Biochemist: A binder for this FeS cluster biogenesis domain-containing protein has to grip a short helix carrying aromatic and other nonpolar side chains, flanked by glycine-rich loops that offer mostly backbone. How does it satisfy both?

The target: MVKMTIEADALNLLEKRGYSKFPLLLIVDGGGGDYSIEGGSCSLGADYSIIALDTRQTDSRYPIEIQTNTDLKIYTSDYDLAFLGDNLVLYIKDTTLHLRNDGGLLTGNVKLAKASDIAEAAKRGQLYDKNC

The starting binder: NSFLYKIIKKVAKEYDVKDPKLLEKIAEYAMIVYEHEYEEYKKNGMSEKDYEKMKKKVEKLVTSLAINYFRIYLKKKKNQ

This is the structural model for those sequences.
Amino acid sequence: MVKMTIEADALNLLEKRGYSKFPLLLIVDGGGGDYSIEGGSCSLGADYSIIALDTRQTDSRYPIEIQTNTDLKIYTSDYDLAFLGDNLVLYIKDTTLHLRNDGGLLTGNVKLAKASDIAEAAKRGQLYDKNC
Amino acid sequence: NSFLYKIIKKVAKEYDVKDPKLLEKIAEYAMIVYEHEYEEYKKNGMSEKDYEKMKKKVEKLVTSLAINYFRIYLKKKKNQ
Repeated sequence: MVKMTIEADALNLLEKRGYSKFPLLLIVDGGGGDYSIEGGSCSLGADYSIIALDTRQTDSRYPIEIQTNTDLKIYTSDYDLAFLGDNLVLYIKDTTLHLRNDGGLLTGNVKLAKASDIAEAAKRGQLYDKNC
Repeated sequence: NSFLYKIIKKVAKEYDVKDPKLLEKIAEYAMIVYEHEYEEYKKNGMSEKDYEKMKKKVEKLVTSLAINYFRIYLKKKKNQ
């Protein structure tokens, strides 16, 4: 069972930016997927994204629900789970969204995107910058 | 897969981790990552250039996941 504590400031950020209306995906963005913001790994580590879906219908490719202390519905996949671990914490530090687990910091810059924005960018063929 | 084992061994040496159960678990995750990225490579036309890009991407991803699980493991040993 995957668990995540969402601290109050992180929850407020998600709500303020419109990430509380529909299910969310927590993914590791390696590029090339339907919800990828980046066109490939430009860093030495994994990039983490929270993607807001554009309906209340979930995506069957992400069947694993992350149990949180909030009313948010967050899902992930077996692939993404490999990079997550247990006892996740989503929190704000230095004005950016952070994710950590029992082993320490996973990222200091959790990326946020709406599935509709990703799909719109894909229609133009220049949806994300592979140059990082 | 010798490519994946080389990556895992390199990270394990850097973290001085020898636990065979942990290394086996990481190898299982690494294979999931490799298979996922290989399927994406196939969708992109299977060029040699794209194959080399896929391998570099897998190396970065497997390095990252290995570090993640070695850190969790080492934290557990400190707390015992």

Structural biologist: Its second and third helices meet the target's Tyr79, Ala82 and Phe83, and the third also reaches the loops. All structures and effects here are computed predictions, with no binding measurements behind them.

Biochemist: What do the binder replacements Y69L and R71W do?

Structural biologist: They are predicted to diminish binding sharply. In the third helix, Tyr69 hydrogen-bonds to the backbone of target Leu81 and Ala82, while Arg71 rests against target Gly103. The variant has no reliable placement. Leucine cannot make those bonds, which may matter, though tryptophan could also contribute.

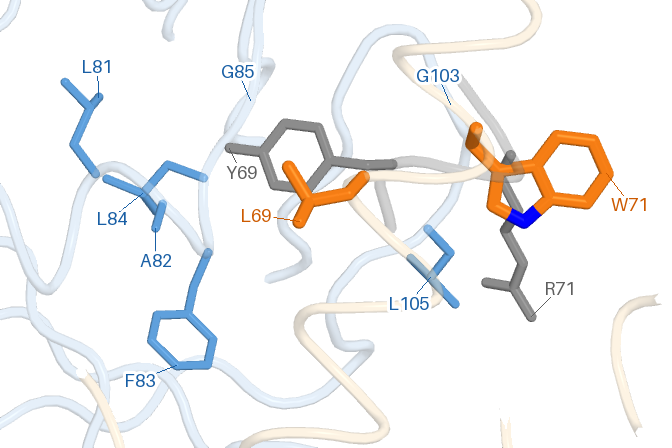
Y69L and R71W near target Leu81, Ala82 and Gly103, with old side chains gray, new ones orange and target residues blue. Here and below, any dashes link polar atoms that lie close in one sampled model; the text counts only contacts that most of the models share.

Biochemist: And N68E with K75R?

Structural biologist: That variant is predicted to bind far worse. Binder Asn68 hydrogen-bonds to target Asn101, and Lys75 only grazes target Asp102 and Gly103. The new arrangement is uncertain, but glutamate adds charge and cannot donate a hydrogen bond, a possible liability.

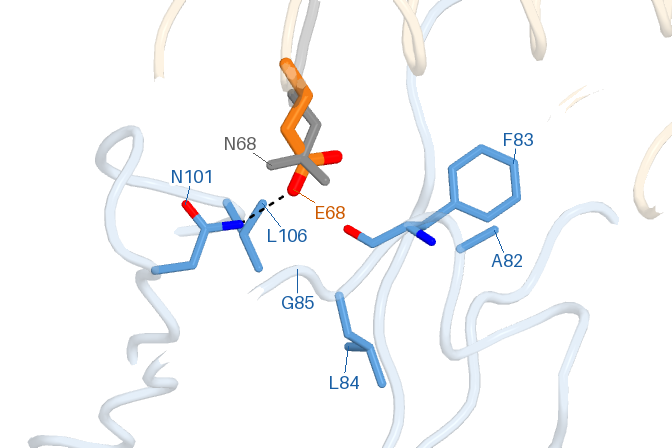
N68E near target Asn101 and Leu106.

Biochemist: How about K57R and I72F?

Structural biologist: Predicted binding is worse. Binder Lys57 hydrogen-bonds to the backbone of target Gly30, and Ile72 nestles against target Gly85, Asn101 and Gly103. Larger groups may fit these loops poorly, but the variant's position is too doubtful to tell.

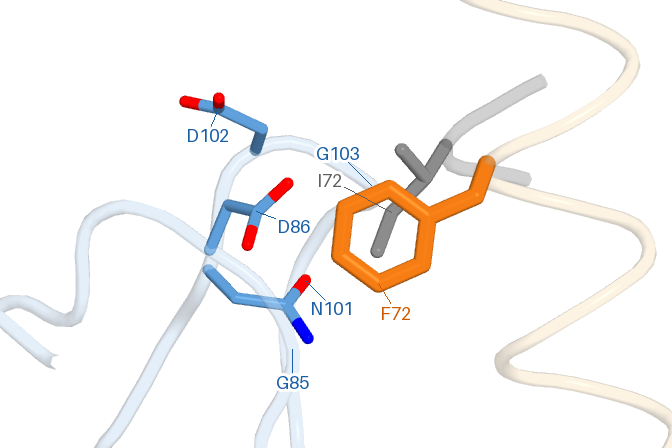
I72F beside target Gly85, Asn101 and Gly103.

Biochemist: What about K6E and M46L?

Structural biologist: Predicted binding is essentially unchanged. These binder positions, in the first helix and a loop, make no lasting target contact before or after. Elsewhere, binder Ile32 and Leu65 pick up target Asp78 and Ala82 respectively, without evident benefit.

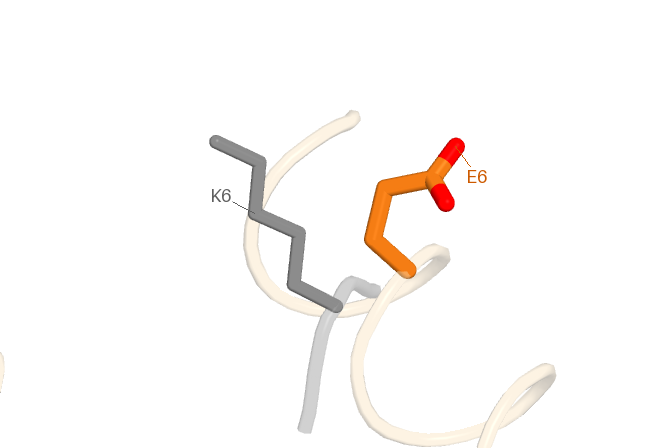
K6E, with no target residue close enough to draw.

Biochemist: Take Y29F and V33F, in the second helix.

Structural biologist: Together they are predicted to diminish binding greatly. Binder Tyr29 touches target Ala82, and Val33 sits against target Tyr79 and Phe83. No dependable complex emerges. A ring at 33 may crowd those aromatics, although losing the hydroxyl at 29 could count too.

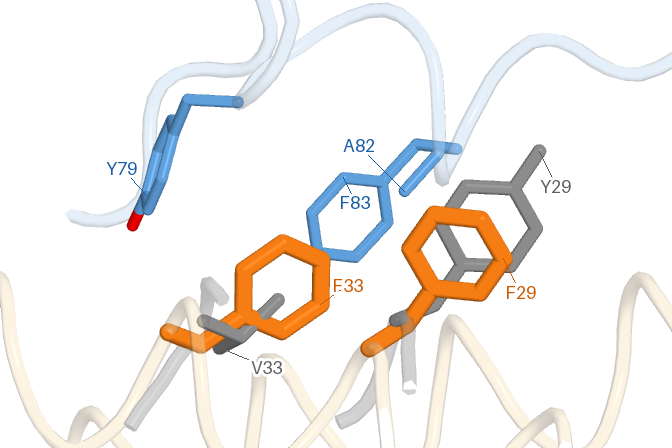
V33F and Y29F near target Tyr79, Ala82 and Phe83.

Biochemist: And R71Y with I72V?

Structural biologist: The pair is predicted to bind much worse. Both original side chains lie against the target loop containing Gly103, and the variant's placement is unresolved. Valine might leave a gap, or tyrosine might sit awkwardly.

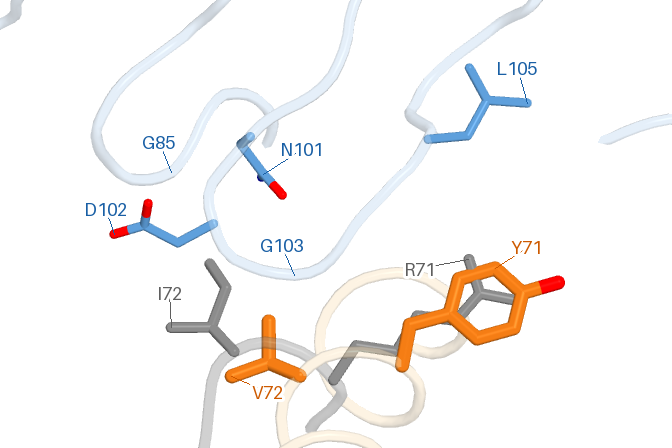
I72V and R71Y near target Gly85, Asn101 and Gly103.

Biochemist: What happens with K57M and L61Y?

Structural biologist: They are predicted to diminish binding. Binder Met57 touches target Ser41 but cannot make lysine's hydrogen bond to target Gly30. Binder Tyr61 meets target Phe83, as leucine does. The variant seems to surrender a polar anchor for little return.

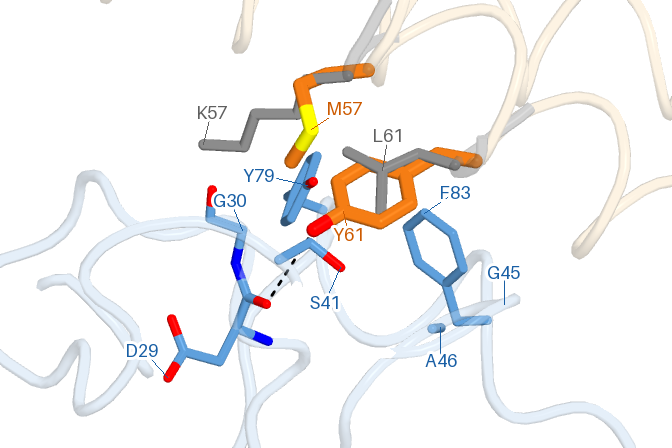
L61Y and K57M near target Gly30, Ser41 and Phe83.

Biochemist: Suppose R71Y comes with L65F.

Structural biologist: Predicted binding is far worse. In the baseline, binder Leu65 contacts target Phe83 and Arg71 contacts target Gly103; the variant finds no convincing fit. Both variants containing Tyr71 fare badly, which casts suspicion on it without isolating it.

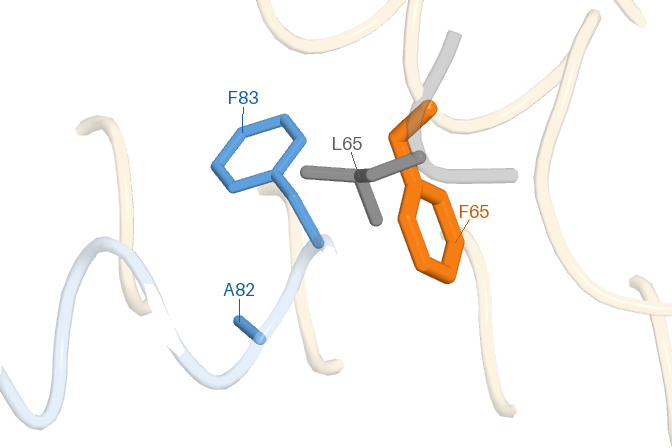
L65F beside target Ala82 and Phe83.

Biochemist: How do E37Y and I72Q fare?

Structural biologist: The variant is predicted to bind about as well as the baseline. Binder Tyr37 keeps glutamate's hydrogen bond to target Tyr79 and adds packing. Binder Gln72 retains isoleucine's contacts, touches target Asp102 and hydrogen-bonds to the backbone of target Asp86. But binder Tyr69 loses its bond to target Leu81, among other shifts, so gains and losses may cancel.

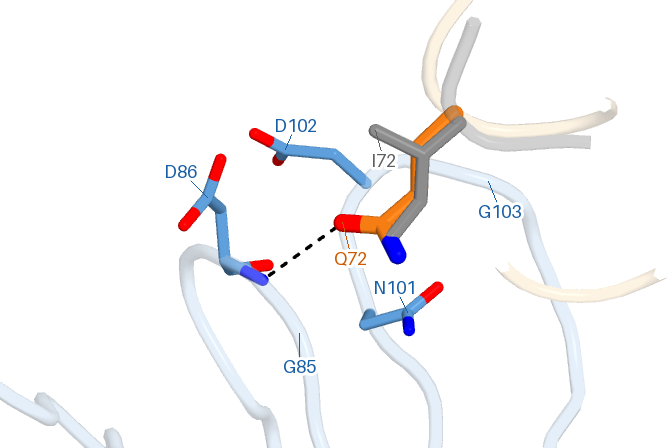
I72Q among target Gly85, Asp86, Asn101 and Asp102.

Biochemist: And I32P with I72F?

Structural biologist: A large drop in binding is predicted. Binder Ile32 only brushes target Tyr79, but proline there could disrupt the second helix. Phe72 may again disturb isoleucine's fit against the target loops. Neither explanation can be checked, as the modelled complex is unreliable.

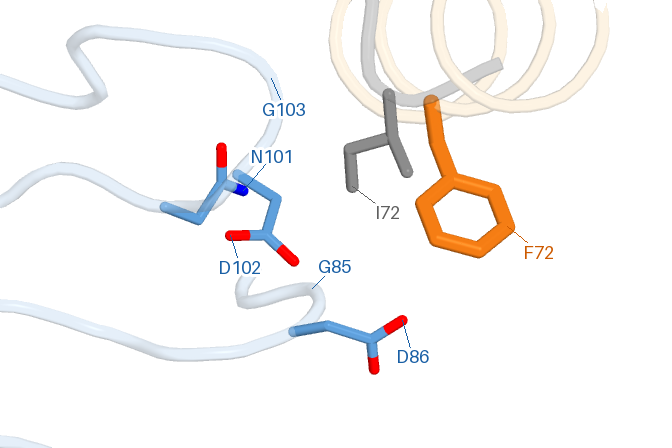
I72F near target Gly85, Asp86 and Gly103.

Biochemist: What about L65W and R71S?

Structural biologist: This variant is predicted to bind worse. Binder Trp65 reaches target Ala82 as well as Phe83, and Ser71 still touches target Gly103. Binder Lys57 and Lys60 gain loop contacts, but Val33 loses target Tyr79 and Phe83, and Glu37 loses its bond to Tyr79. Tryptophan may be prying the second helix away.

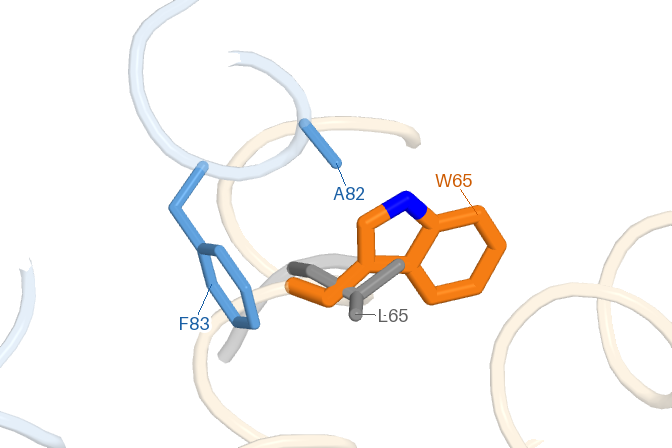
L65W beside target Ala82 and Phe83.

Biochemist: And L61E alone?

Structural biologist: It is predicted to boost binding greatly. Leucine touches only target Phe83; glutamate keeps that contact, lies against target Tyr79 and hydrogen-bonds to it. Its methylenes can plausibly cover the rings while its carboxylate accepts a bond from the tyrosine hydroxyl. Binder Ile32 also gains target Asp78, while Lys57 loses its packing against target Gly30. This becomes the baseline.

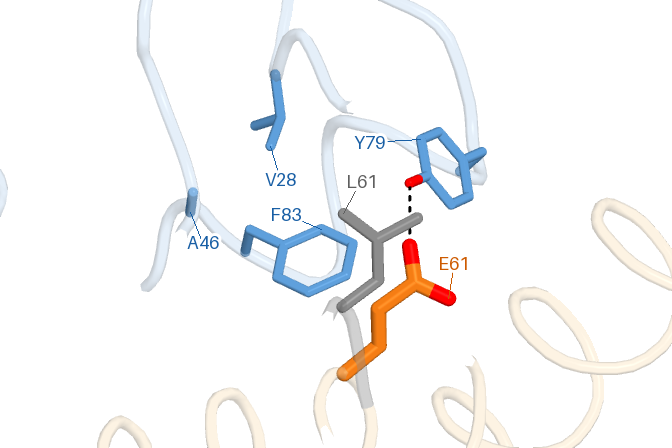
L61E beside target Tyr79 and Phe83.

Biochemist: On that baseline, what do S64I and L65V do?

Structural biologist: The variant is predicted to bind better. Binder Ser64 has no persistent contact, whereas isoleucine reaches target Gly45 and Phe83. Binder Val65 keeps Phe83 and adds target Ala82, and Ile32 settles against target Tyr79. Fuller nonpolar coverage probably helps, though the credit cannot be divided. Both replacements carry forward.

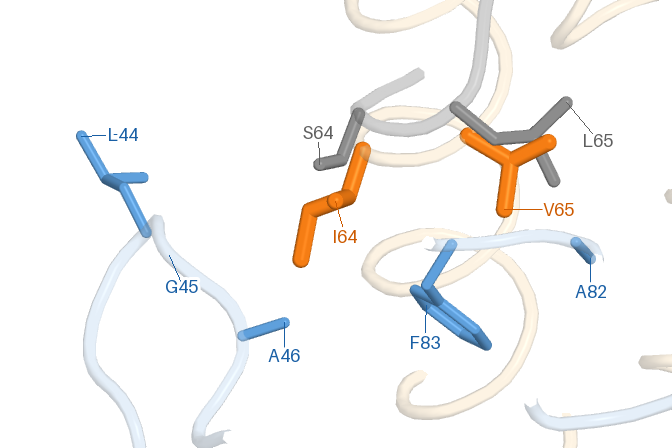
L65V and S64I near target Gly45, Ala82 and Phe83.

Biochemist: How about V33Y and K60R?

Structural biologist: They are predicted to diminish binding severely. Binder Val33 fits against target Tyr79 and Phe83, while Lys60 skims target Ser41, Ser43 and Leu44. The variant cannot be placed with confidence. As with Phe33, ring crowding is plausible, but neither ring appears alone.

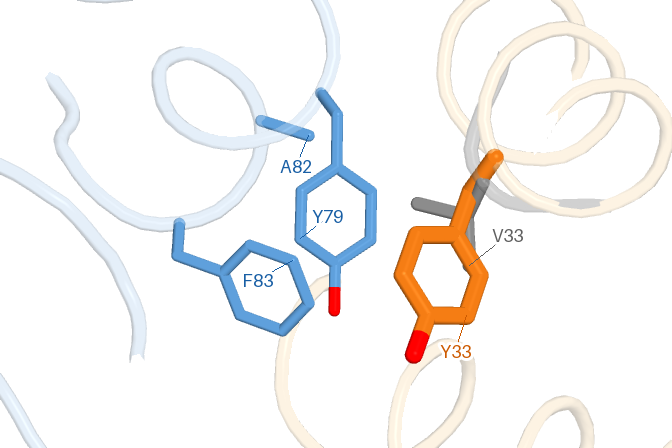
V33Y laid onto the earlier design's pose, near target Tyr79, Ala82 and Phe83.

Biochemist: And V65H?

Structural biologist: Histidine is predicted to make binding far worse. Valine sits against target Ala82 and Phe83, and without it no trustworthy arrangement appears. This single replacement suggests that a polar ring suits that nonpolar patch poorly.

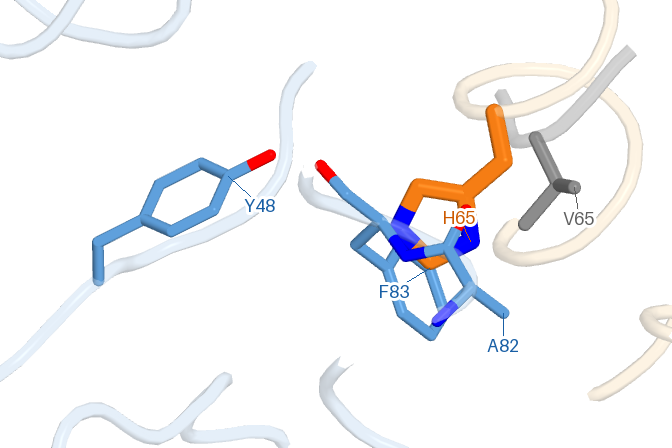
V65H laid onto the earlier design's pose, near target Ala82 and Phe83.

Biochemist: What about S2M and R71N?

Structural biologist: They leave predicted binding about level. Binder position 2, in the first helix, has no regular target contact either way, and Asn71 touches target Gly103 as arginine does. Positive charge at 71 therefore seems dispensable.

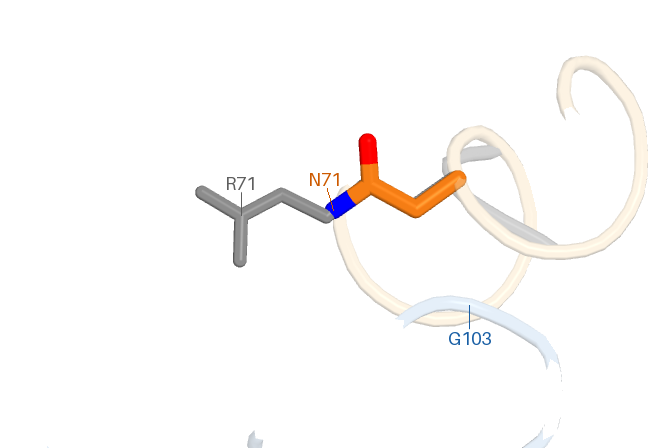
R71N beside target Gly103.

Biochemist: And K60T with E61T?

Structural biologist: The variant is predicted to bind worse. Binder position 60 remains marginal, now grazing only target Leu44. Binder Thr61 keeps target Phe83 but loses both the hydrogen bond and the packing with target Tyr79, and Ile64 loses Phe83. Threonine is probably too short to do glutamate's job.

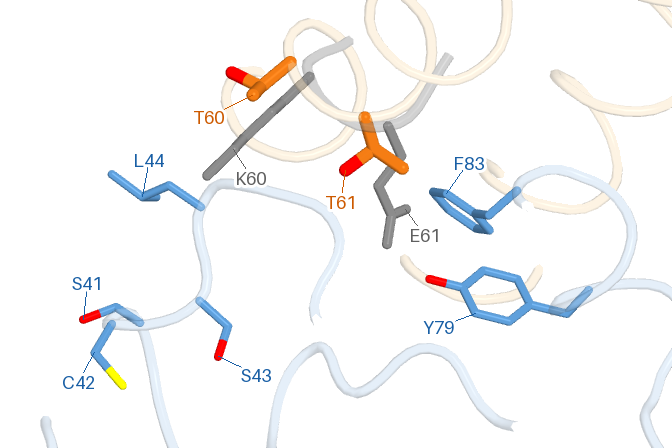
E61T and K60T near target Leu44, Tyr79 and Phe83.

Biochemist: Which design comes out best?

Structural biologist: The one carrying L61E, S64I and L65V. It is predicted to bind far better than the start, with a confidently modelled interface.

Its sequence: NSFLYKIIKKVAKEYDVKDPKLLEKIAEYAMIVYEHEYEEYKKNGMSEKDYEKMKKKVEKEVTIVAINYFRIYLKKKKNQ

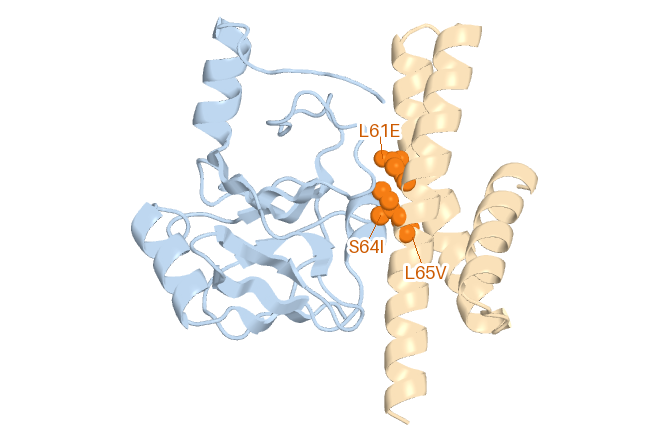
The final complex, with the target pale blue, the binder pale orange and side chains that differ from the start as orange spheres.

Biochemist: So what does this target want?

Structural biologist: The predictions favor compact nonpolar side chains around target Tyr79, Ala82 and Phe83, supplied by binder Ile32, Val33, Ile64 and Val65, with Tyr29 and His36 alongside. The clearest gain comes from binder Glu61, which combines packing with a hydrogen bond to target Tyr79.

Toward the loops, the favored design offers polar partners: binder Lys57 for the backbone of target Gly30, Asn68 for target Asn101, Tyr69 for the backbone of target Leu81 and Gly85, and Lys76 for a salt bridge with target Asp86. Binder Ile72 lies across the loops, where glutamine also seems tolerable.

The predictions disfavor histidine at binder position 65. Less certainly, because those replacements come in pairs, they argue against aromatic rings at 33, 65, 71 and 72, proline at 32, and giving up the hydrogen bonds at 57, 61, 68 and 69.